The target is a DUF4279 domain-containing protein from Lysobacter.

Target sequence: MNDTRVLHTVAIYLKGDDLVPEELNARIGTEADESHRRGDNYISANGREITRRTGLWKLSRTEKSTVDLPALLKQLTSELSVKNAGLSDLPGVEEAFVDVFIAQAADAGGGGTSEFEIDSSSIAELGKLGLPIRFTIAIIRD

Starting minibinder sequence: SRPRLKDRKFKFDKKNNLYILTLEILHEGKIFKFIYKISPAGEVLDEEGEIDEKIVDEVLEIIDKALVVAIIMAKDN

Predicted starting complex, target first:
């Protein structure tokens, strides 16, 4: 659907109550794009202070086209050091997964069909991570 | 149990020249409503809604995804 707006975000999420982002940055060999510790404060648009209840380390890549989930996956996996065995085994990590977020505009009738593909080499690279892959699909209506 | 998005509405308010994103998030049989006002430049101008502290990180994750989409849509018009 060439006229359908598509947003793809592929992300690795590492979560845990005792997660220390700086330690994970060092062990993984790259810095998270988004991270926090349990107890860190999030400041909302209204200035409300909201306390984080767990830690997060997140690395993500986003593309605003009908392309190219395999390319996003390869970008994401290429930033990880082969020196890291098992992301889910890192200290402080209680939950780990890959999230494939796809936001797609509905057609004029409120529906539509889209197709996306993950090639075999990308599947192989993802398999090395040993993580579940979660798909989050949002259909956007006017 | 995890919270999940039950409903999403996104509208342009011509009178105030801003977009309104309304989210309903379901958790353990309860619905939590959130409203965000977004400028055409993509800035979040106002927010409403109460976040349960026990699930705050999960709720913010859902909201963040919805906001990224809404901000992009607001700026594309």
């Amino acid at each position: 659907m060439n006229d359908t707006r598509v947003l793809h975000t592929v992300a690795i999420y590492l979560k845990g109550d005792d997660l220390v982002p700086e330690e994970l940055n060092a062990r993984i060999g790259t810095e998270a794009d988004e991270s926090h510790r349990r107890g860190d404060n999030y400041i909302s648009a209204n200035g409300r202070e909201i306390t984080r209840r767990t830690g997060l380390w997140k690395l993500s890549r986003t593309e605003k086209s009908t392309v190219d989930l395999p390319a996003l996956l390869k970008q994401l996996t290429s930033e990880l050091s082969v020196k890291n065995a098992g992301l889910s085994d890192l200290p402080g990590v209680e939950e780990a997964f890959v999230d494939v977020f796809i936001a797609q505009a509905a057609d004029a009738g409120g529906g539509g069909t889209s197709e996306f593909e993950i090639d075999s080499s990308s599947i192989a690279e993802l398999g090395k991570l040993g993580l579940p892959i979660r798909f989050t699909i949002a259909i956007i209506r006017d | 149990s995890r919270p999940r998005l039950k409903d999403r509405k996104f509208k342009f308010d011509k009178k105030n020249n801003l977009y309104i994103l309304t989210l309903e998030i379901l958790h353990e049989g309860k619905i939590f409503k959130f409203i965000y006002k977004i400028s055409p430049a993509g800035e979040v101008l106002d927010e409403e809604g109460e976040i349960d502290e026990k699930i705050v990180d999960e709720v913010l994750e859902i909201i963040d995804k919805a906001l990224v989409v809404a901000i992009i849509m607001a700026k594309d018009n």

All structures and changes in binding described here were predicted by computation, and none was confirmed by experiment.

The first candidate, D57A/L60A/D76K in the binder's helix, was predicted to bind much more weakly than the starting design. D57 had formed a salt bridge with target R52 and hydrogen bonds to the backbone of target R53 and T54, whereas alanine only rested against R53. A60 lost the leucine's contact with target Y42, and K76 gave up a salt bridge to target K64. Any of these losses could have contributed, and the starting sequence remained the working design.

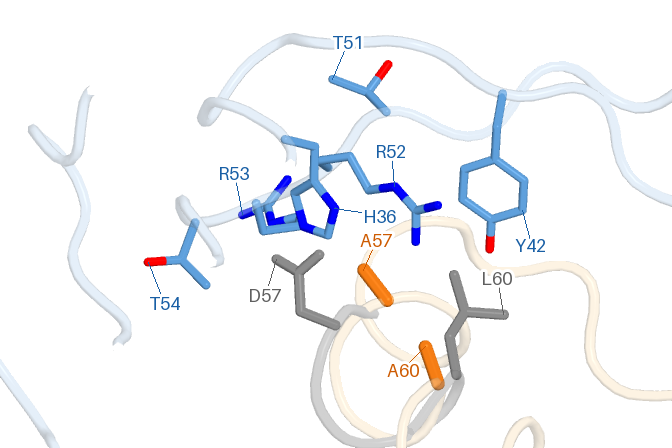
D57A and L60A near target Y42, R52, R53 and T54, with old side chains in gray, new ones in orange and target residues in blue. In every panel, a dashed line is a polar contact in that particular model; the text follows the consensus of the predictions, so the two can differ.

For F10M/D57F/V69I, predicted affinity was far lower. F57 lay against target K15, T54 and L56, but its ring could reproduce none of the aspartate's polar bonds, a likely source of the penalty. Binder V56 also lost its packing, and binder E47 its hydrogen bond to target S44. I69 added target A103 to its contacts, while strand position 10 offered little with either residue.

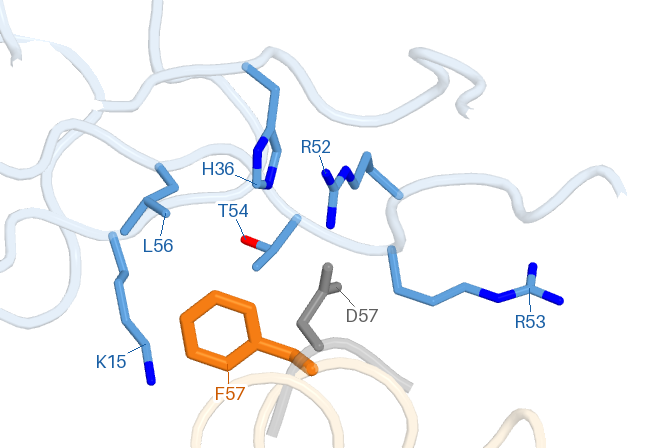
D57F with target K15, R52, T54 and L56.

D57E alone left predicted binding about the same and was not kept. Glutamate preserved the salt bridge to target R52 and the hydrogen bond to the R53 backbone, though not the one to T54. Nearby packing on target I50 and Y42 lapsed, and binder K65 gained target T136. The tolerance suggested that a carboxylate mattered more here than its exact reach.

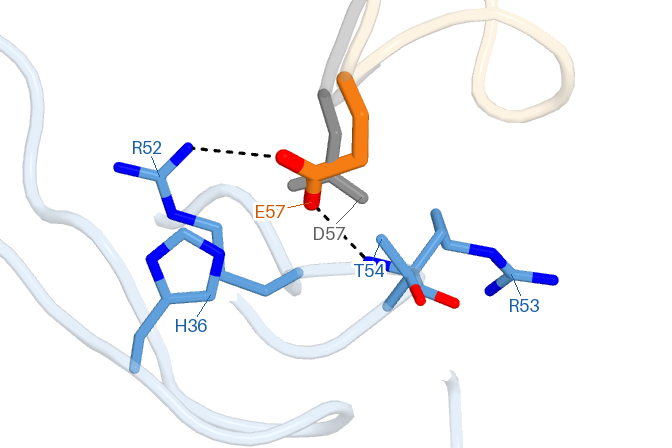
D57E with target H36, R52, R53 and T54.

D46E, in the binder's fourth strand, had a neutral predicted effect and was set aside. The aspartate's hydrogen bond to target N46 disappeared with no lasting contact in its place, so that bond was probably dispensable.

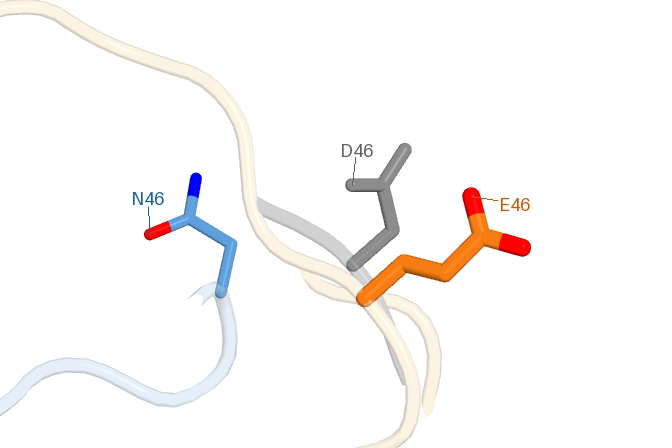
D46E beside target N46.

The helix substitution K65N was predicted to diminish binding. Lysine had both packed against target F101 and paired with target D99, and the shorter, neutral asparagine retained only the packing. Losing the charge pair was the likely cost, despite a new salt bridge between binder D7 and target R141.

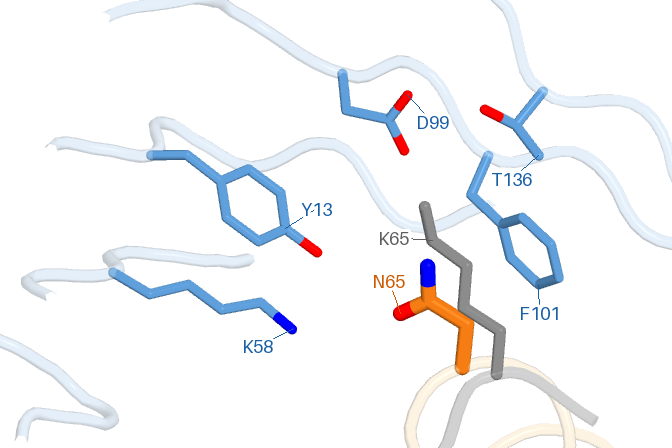
K65N with target Y13, D99 and F101.

D57Y/K65M/V69I was expected to be a much weaker binder. It could not be placed reliably on the target, so no new contacts were available to explain the result. It did remove the charges that had paired with target R52 and D99, consistent with the earlier declines.

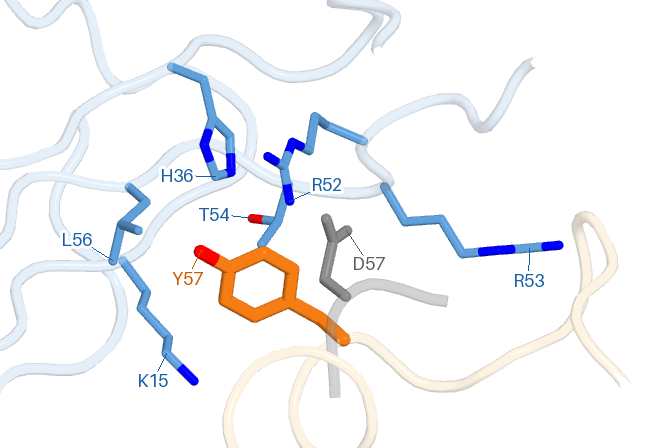
D57Y with target K15, R52, R53 and T54.

With L45I/E47A in the fourth strand, the predicted effect was negative. Position 45 had no persistent contact before or after. E47 had hydrogen-bonded to target S44 and lain along S44, A45 and N46, while alanine kept only a backbone hydrogen bond to N46. This pointed to the glutamate side chain, although an effect of I45 on the binder's fold could not be excluded.

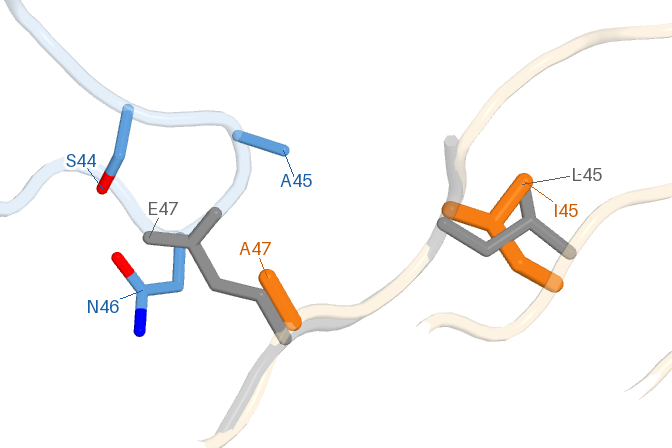
E47A and L45I with target S44, A45 and N46.

E53D/D76P made little difference to predicted affinity and was not adopted. Binder loop position 53 only grazed target R53 with either acid. Proline near the end of the helix removed the salt bridge to target K64, suggesting that this pair added little.

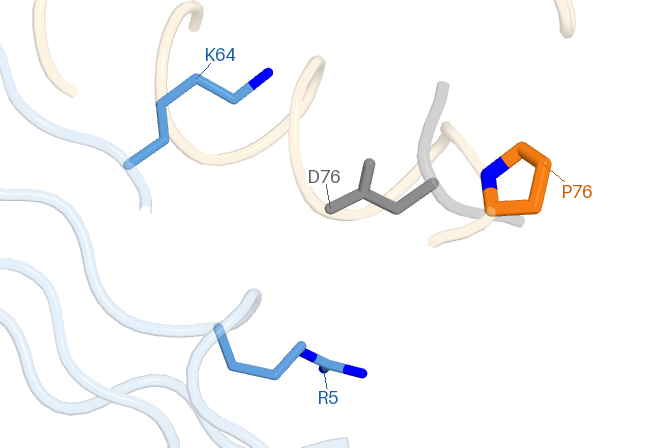
D76P with target R5 and K64.

E53M was predicted to bind about as tightly as the working design. Methionine settled against target I50 and T51, where glutamate had made no such contact, and binder R8 paired with target D142. The extra contacts brought no evident benefit, and the starting sequence stayed in place.

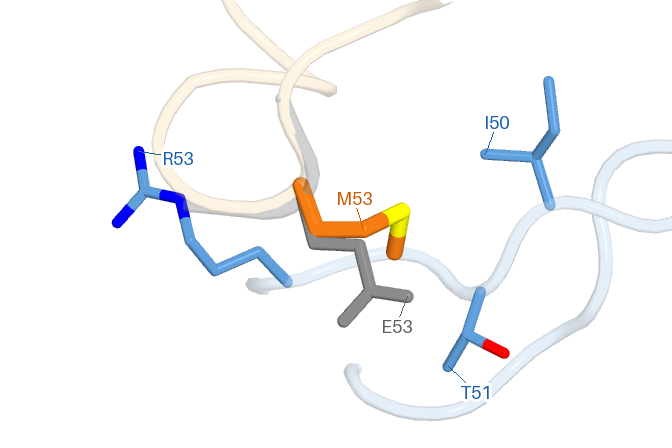
E53M with target I50, T51 and R53.

R8T/D64V/V69F was predicted to boost binding and became the working design. In the first strand, T8 kept the contact with target I140 and added a main-chain hydrogen bond with target R141, which also paired with binder D7. In the helix, V64 removed a negative charge from beside target E34, plausibly easing repulsion. F69 traded target F101 for L7 and A103 while retaining I140. Because the substitutions arrived together, their shares of the gain could not be separated.

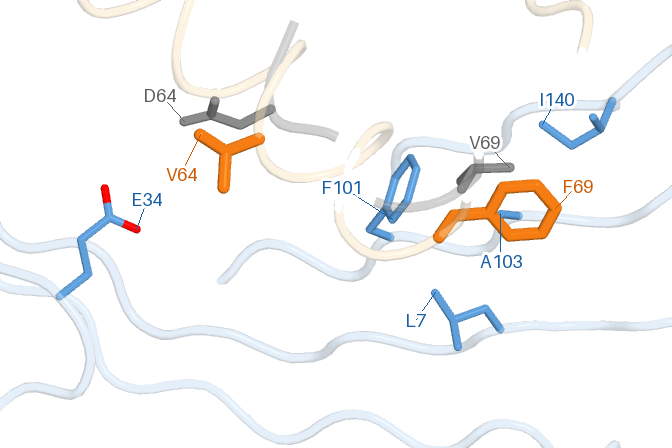
V69F and D64V with target L7, E34, F101, A103 and I140.

On that background, E47T/E58D/E61Q gave far lower predicted affinity. T47 touched only target A45, losing the hydrogen bonds to S44 and N46. In the helix, the salt bridge to target K15 passed from E61 to D58, and Q61 hydrogen-bonded to target Y13, E34 and K58. These new bonds apparently did not offset a looser hold on the target's S44 to R53 stretch, where binder V56 and D57 also lost packing.

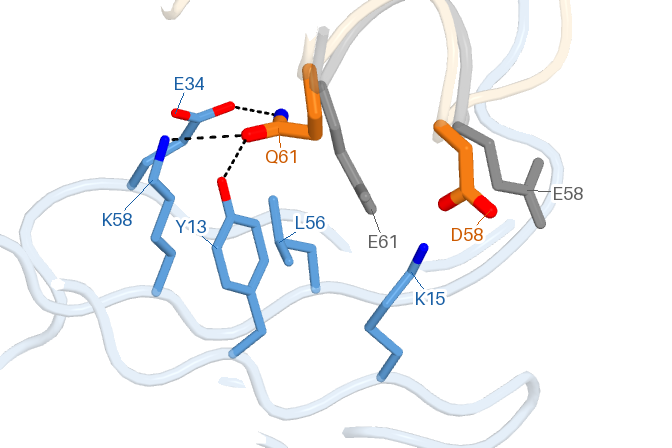
E61Q and E58D with target Y13, K15, E34 and K58.

M73W, late in the helix, left predicted binding essentially unchanged and was not carried forward. Methionine had no stable target contact in this working design, and tryptophan reached only target R5, seemingly making little use of its broad ring.

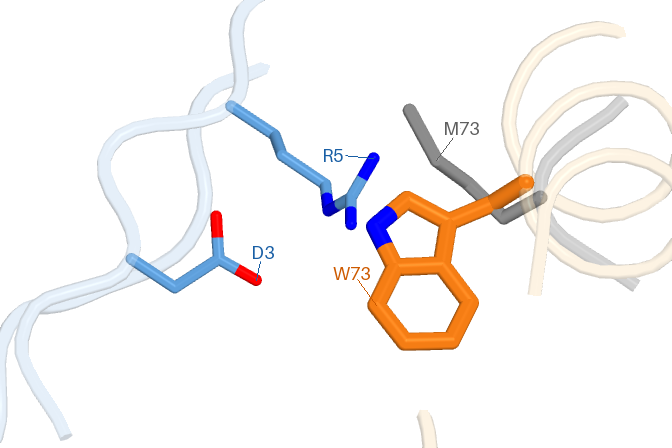
M73W with target D3 and R5.

The candidate K9L/L60F/K65M was predicted to bind more weakly. L9 removed a positive charge near target R141 and reached D142, while F60 added target I50 to its contact with Y42. However, M65 kept target F101 without the D99 salt bridge, as asparagine had, and binder E47 and V56 lost some packing. The missing charge at position 65 was again a plausible cause, though it was not isolated here.

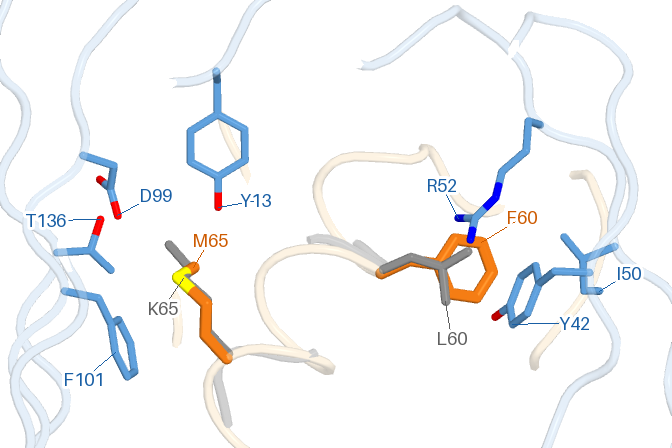
K65M and L60F with target Y42, I50, D99 and F101.

T8M was predicted to bind more tightly and joined the working design. Like threonine, methionine lay against target I140 and shared a main-chain hydrogen bond with R141. Its longer nonpolar chain may have fitted the isoleucine better, but the unchanged partners left the reason uncertain. Elsewhere, binder E61 gained packing against target K15, and binder M73 against target L7.

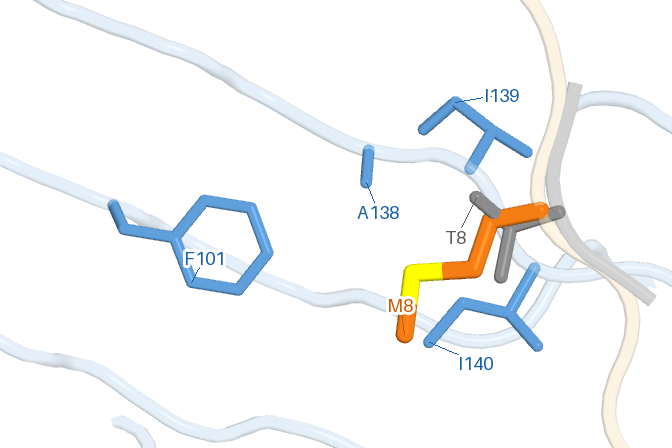
T8M with target F101, A138, I139 and I140.

F69V/M73W had a positive predicted effect, and both substitutions were kept. The restored valine contacted target F101 and A103, giving up L7 and I140. W73 spread across target R5, Q104, A105 and I140, where methionine had met only L7. Since tryptophan had been neutral alongside F69, the smaller residue one helical turn away may have made room for its ring. That coupling remained an inference, as position 8 had also changed in between and F69V was not tested alone.

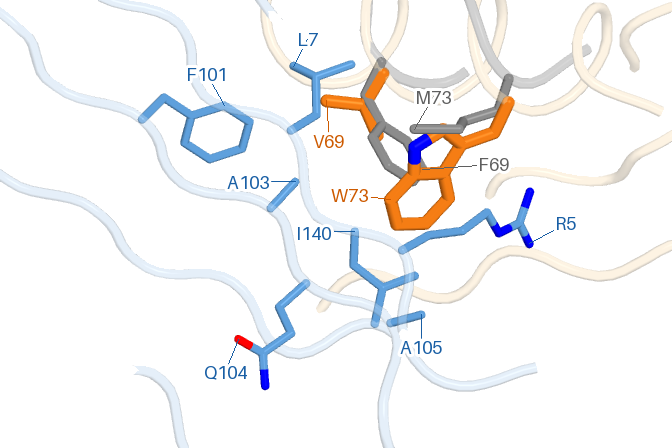
M73W and F69V with target R5, F101, A103, Q104, A105 and I140.

E47S/W73Y was predicted to diminish binding sharply. Serine merely brushed target A45 and made none of the glutamate's hydrogen bonds to S44 and N46. Y73 hydrogen-bonded to the backbone of target R5 and packed against L7 and I140, but no longer covered Q104 and A105. Separate parts of the interface changed at once, so neither could take sole blame.

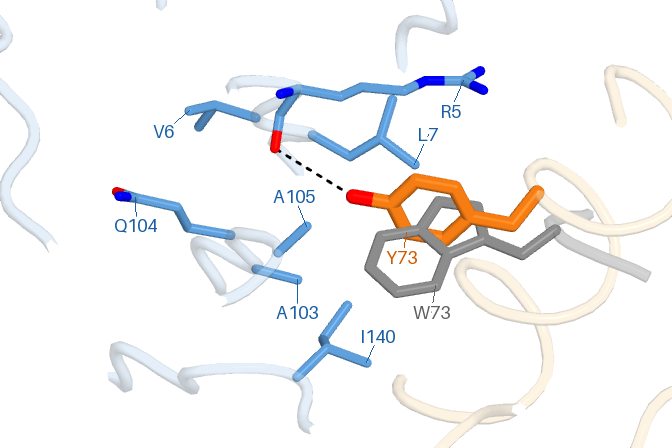
W73Y with target R5, L7, Q104, A105 and I140.

Predicted affinity was lower for K9V/K65R/V69I. R65 preserved the salt bridge to target D99 and the packing on F101, V9 added target D142, and I69 added target L7. These contacts did not explain the decline, but keeping a positive charge at position 65 was evidently no guarantee of an equivalent result.

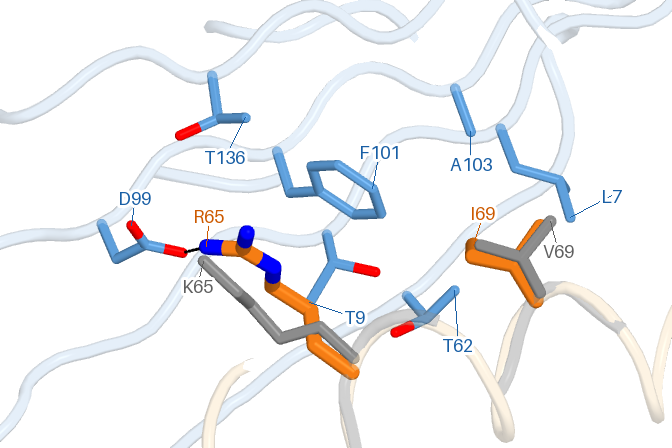
V69I and K65R with target L7, D99, F101 and A103.

The W73S candidate was expected to be a weaker binder. Serine scarcely reached target L7 and lost the ring's contacts with target R5, Q104, A105 and I140. As a lone substitution, it supported the view that tryptophan's broad surface contributed in the V69 background.

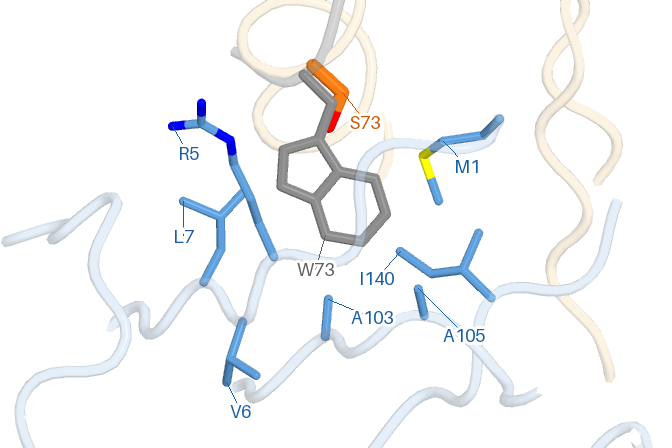
W73S with target R5, L7, A105 and I140.

D46Y/E47R/E61R was predicted to bind far more weakly. Y46 found no steady partner, and R47 retained only target A45, again without the hydrogen bonds to S44 and N46. R61 exchanged the salt bridge to target K15 for one to D99, but brought its positive charge near target R134. Either charge reversal could have been costly.

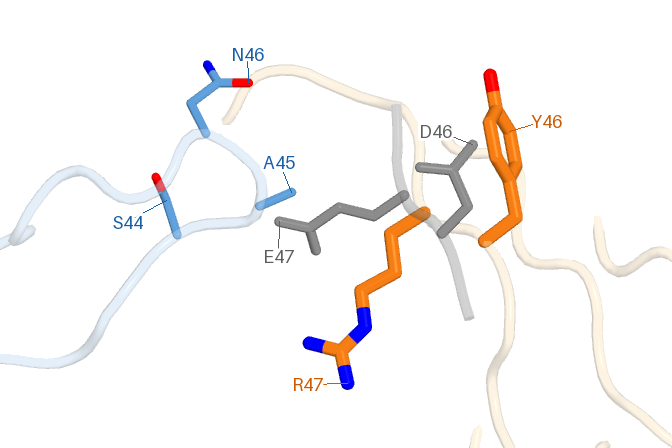
E47R and D46Y with target S44, A45 and N46.

The best design overall was the working design reached with F69V/M73W. It differed from the start by R8M/D64V/M73W, had a confidently modelled interface and was predicted to bind much more tightly.

Final sequence: SRPRLKDMKFKFDKKNNLYILTLEILHEGKIFKFIYKISPAGEVLDEEGEIDEKIVDEVLEIIVKALVVAIIWAKDN

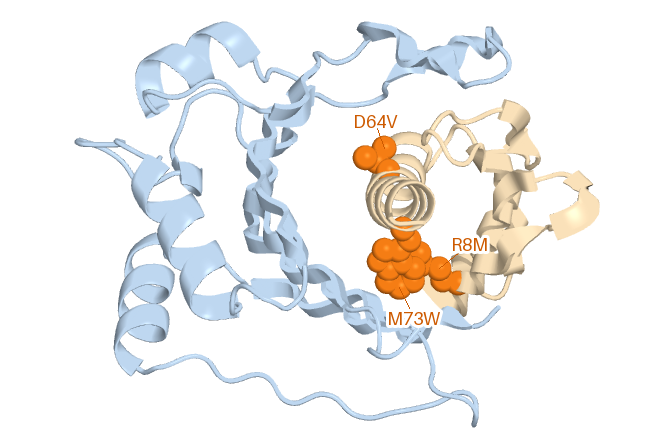
The final complex, with the target in pale blue, the binder in pale orange and the R8M/D64V/M73W side chains as orange spheres.

The predictions favored a binder that held the target's S44 to T54 stretch through acidic side chains: glutamate at binder position 47 for target S44 and N46, and aspartate or glutamate at 57 for target R52 and the adjoining backbone. Along the helix, they favored lysine at 65 against target D99 and F101. The best design also retained L60 on target Y42 and E61 on target Y13 and K15, although neither was varied alone.

Predicted gains came with nonpolar side chains around target I140, namely methionine at binder position 8 and tryptophan at 73, the latter alongside a small valine at 69. An uncharged residue at 64, near target E34, may also have helped. The changes to avoid were shortening or reversing the acid at 47, removing the charge at 57 or 65, and cutting W73 down to a small residue. Binder positions 46, 53 and 76 tolerated the conservative or peripheral changes made in the neutral candidates, and added contacts alone were a poor guide to higher predicted affinity.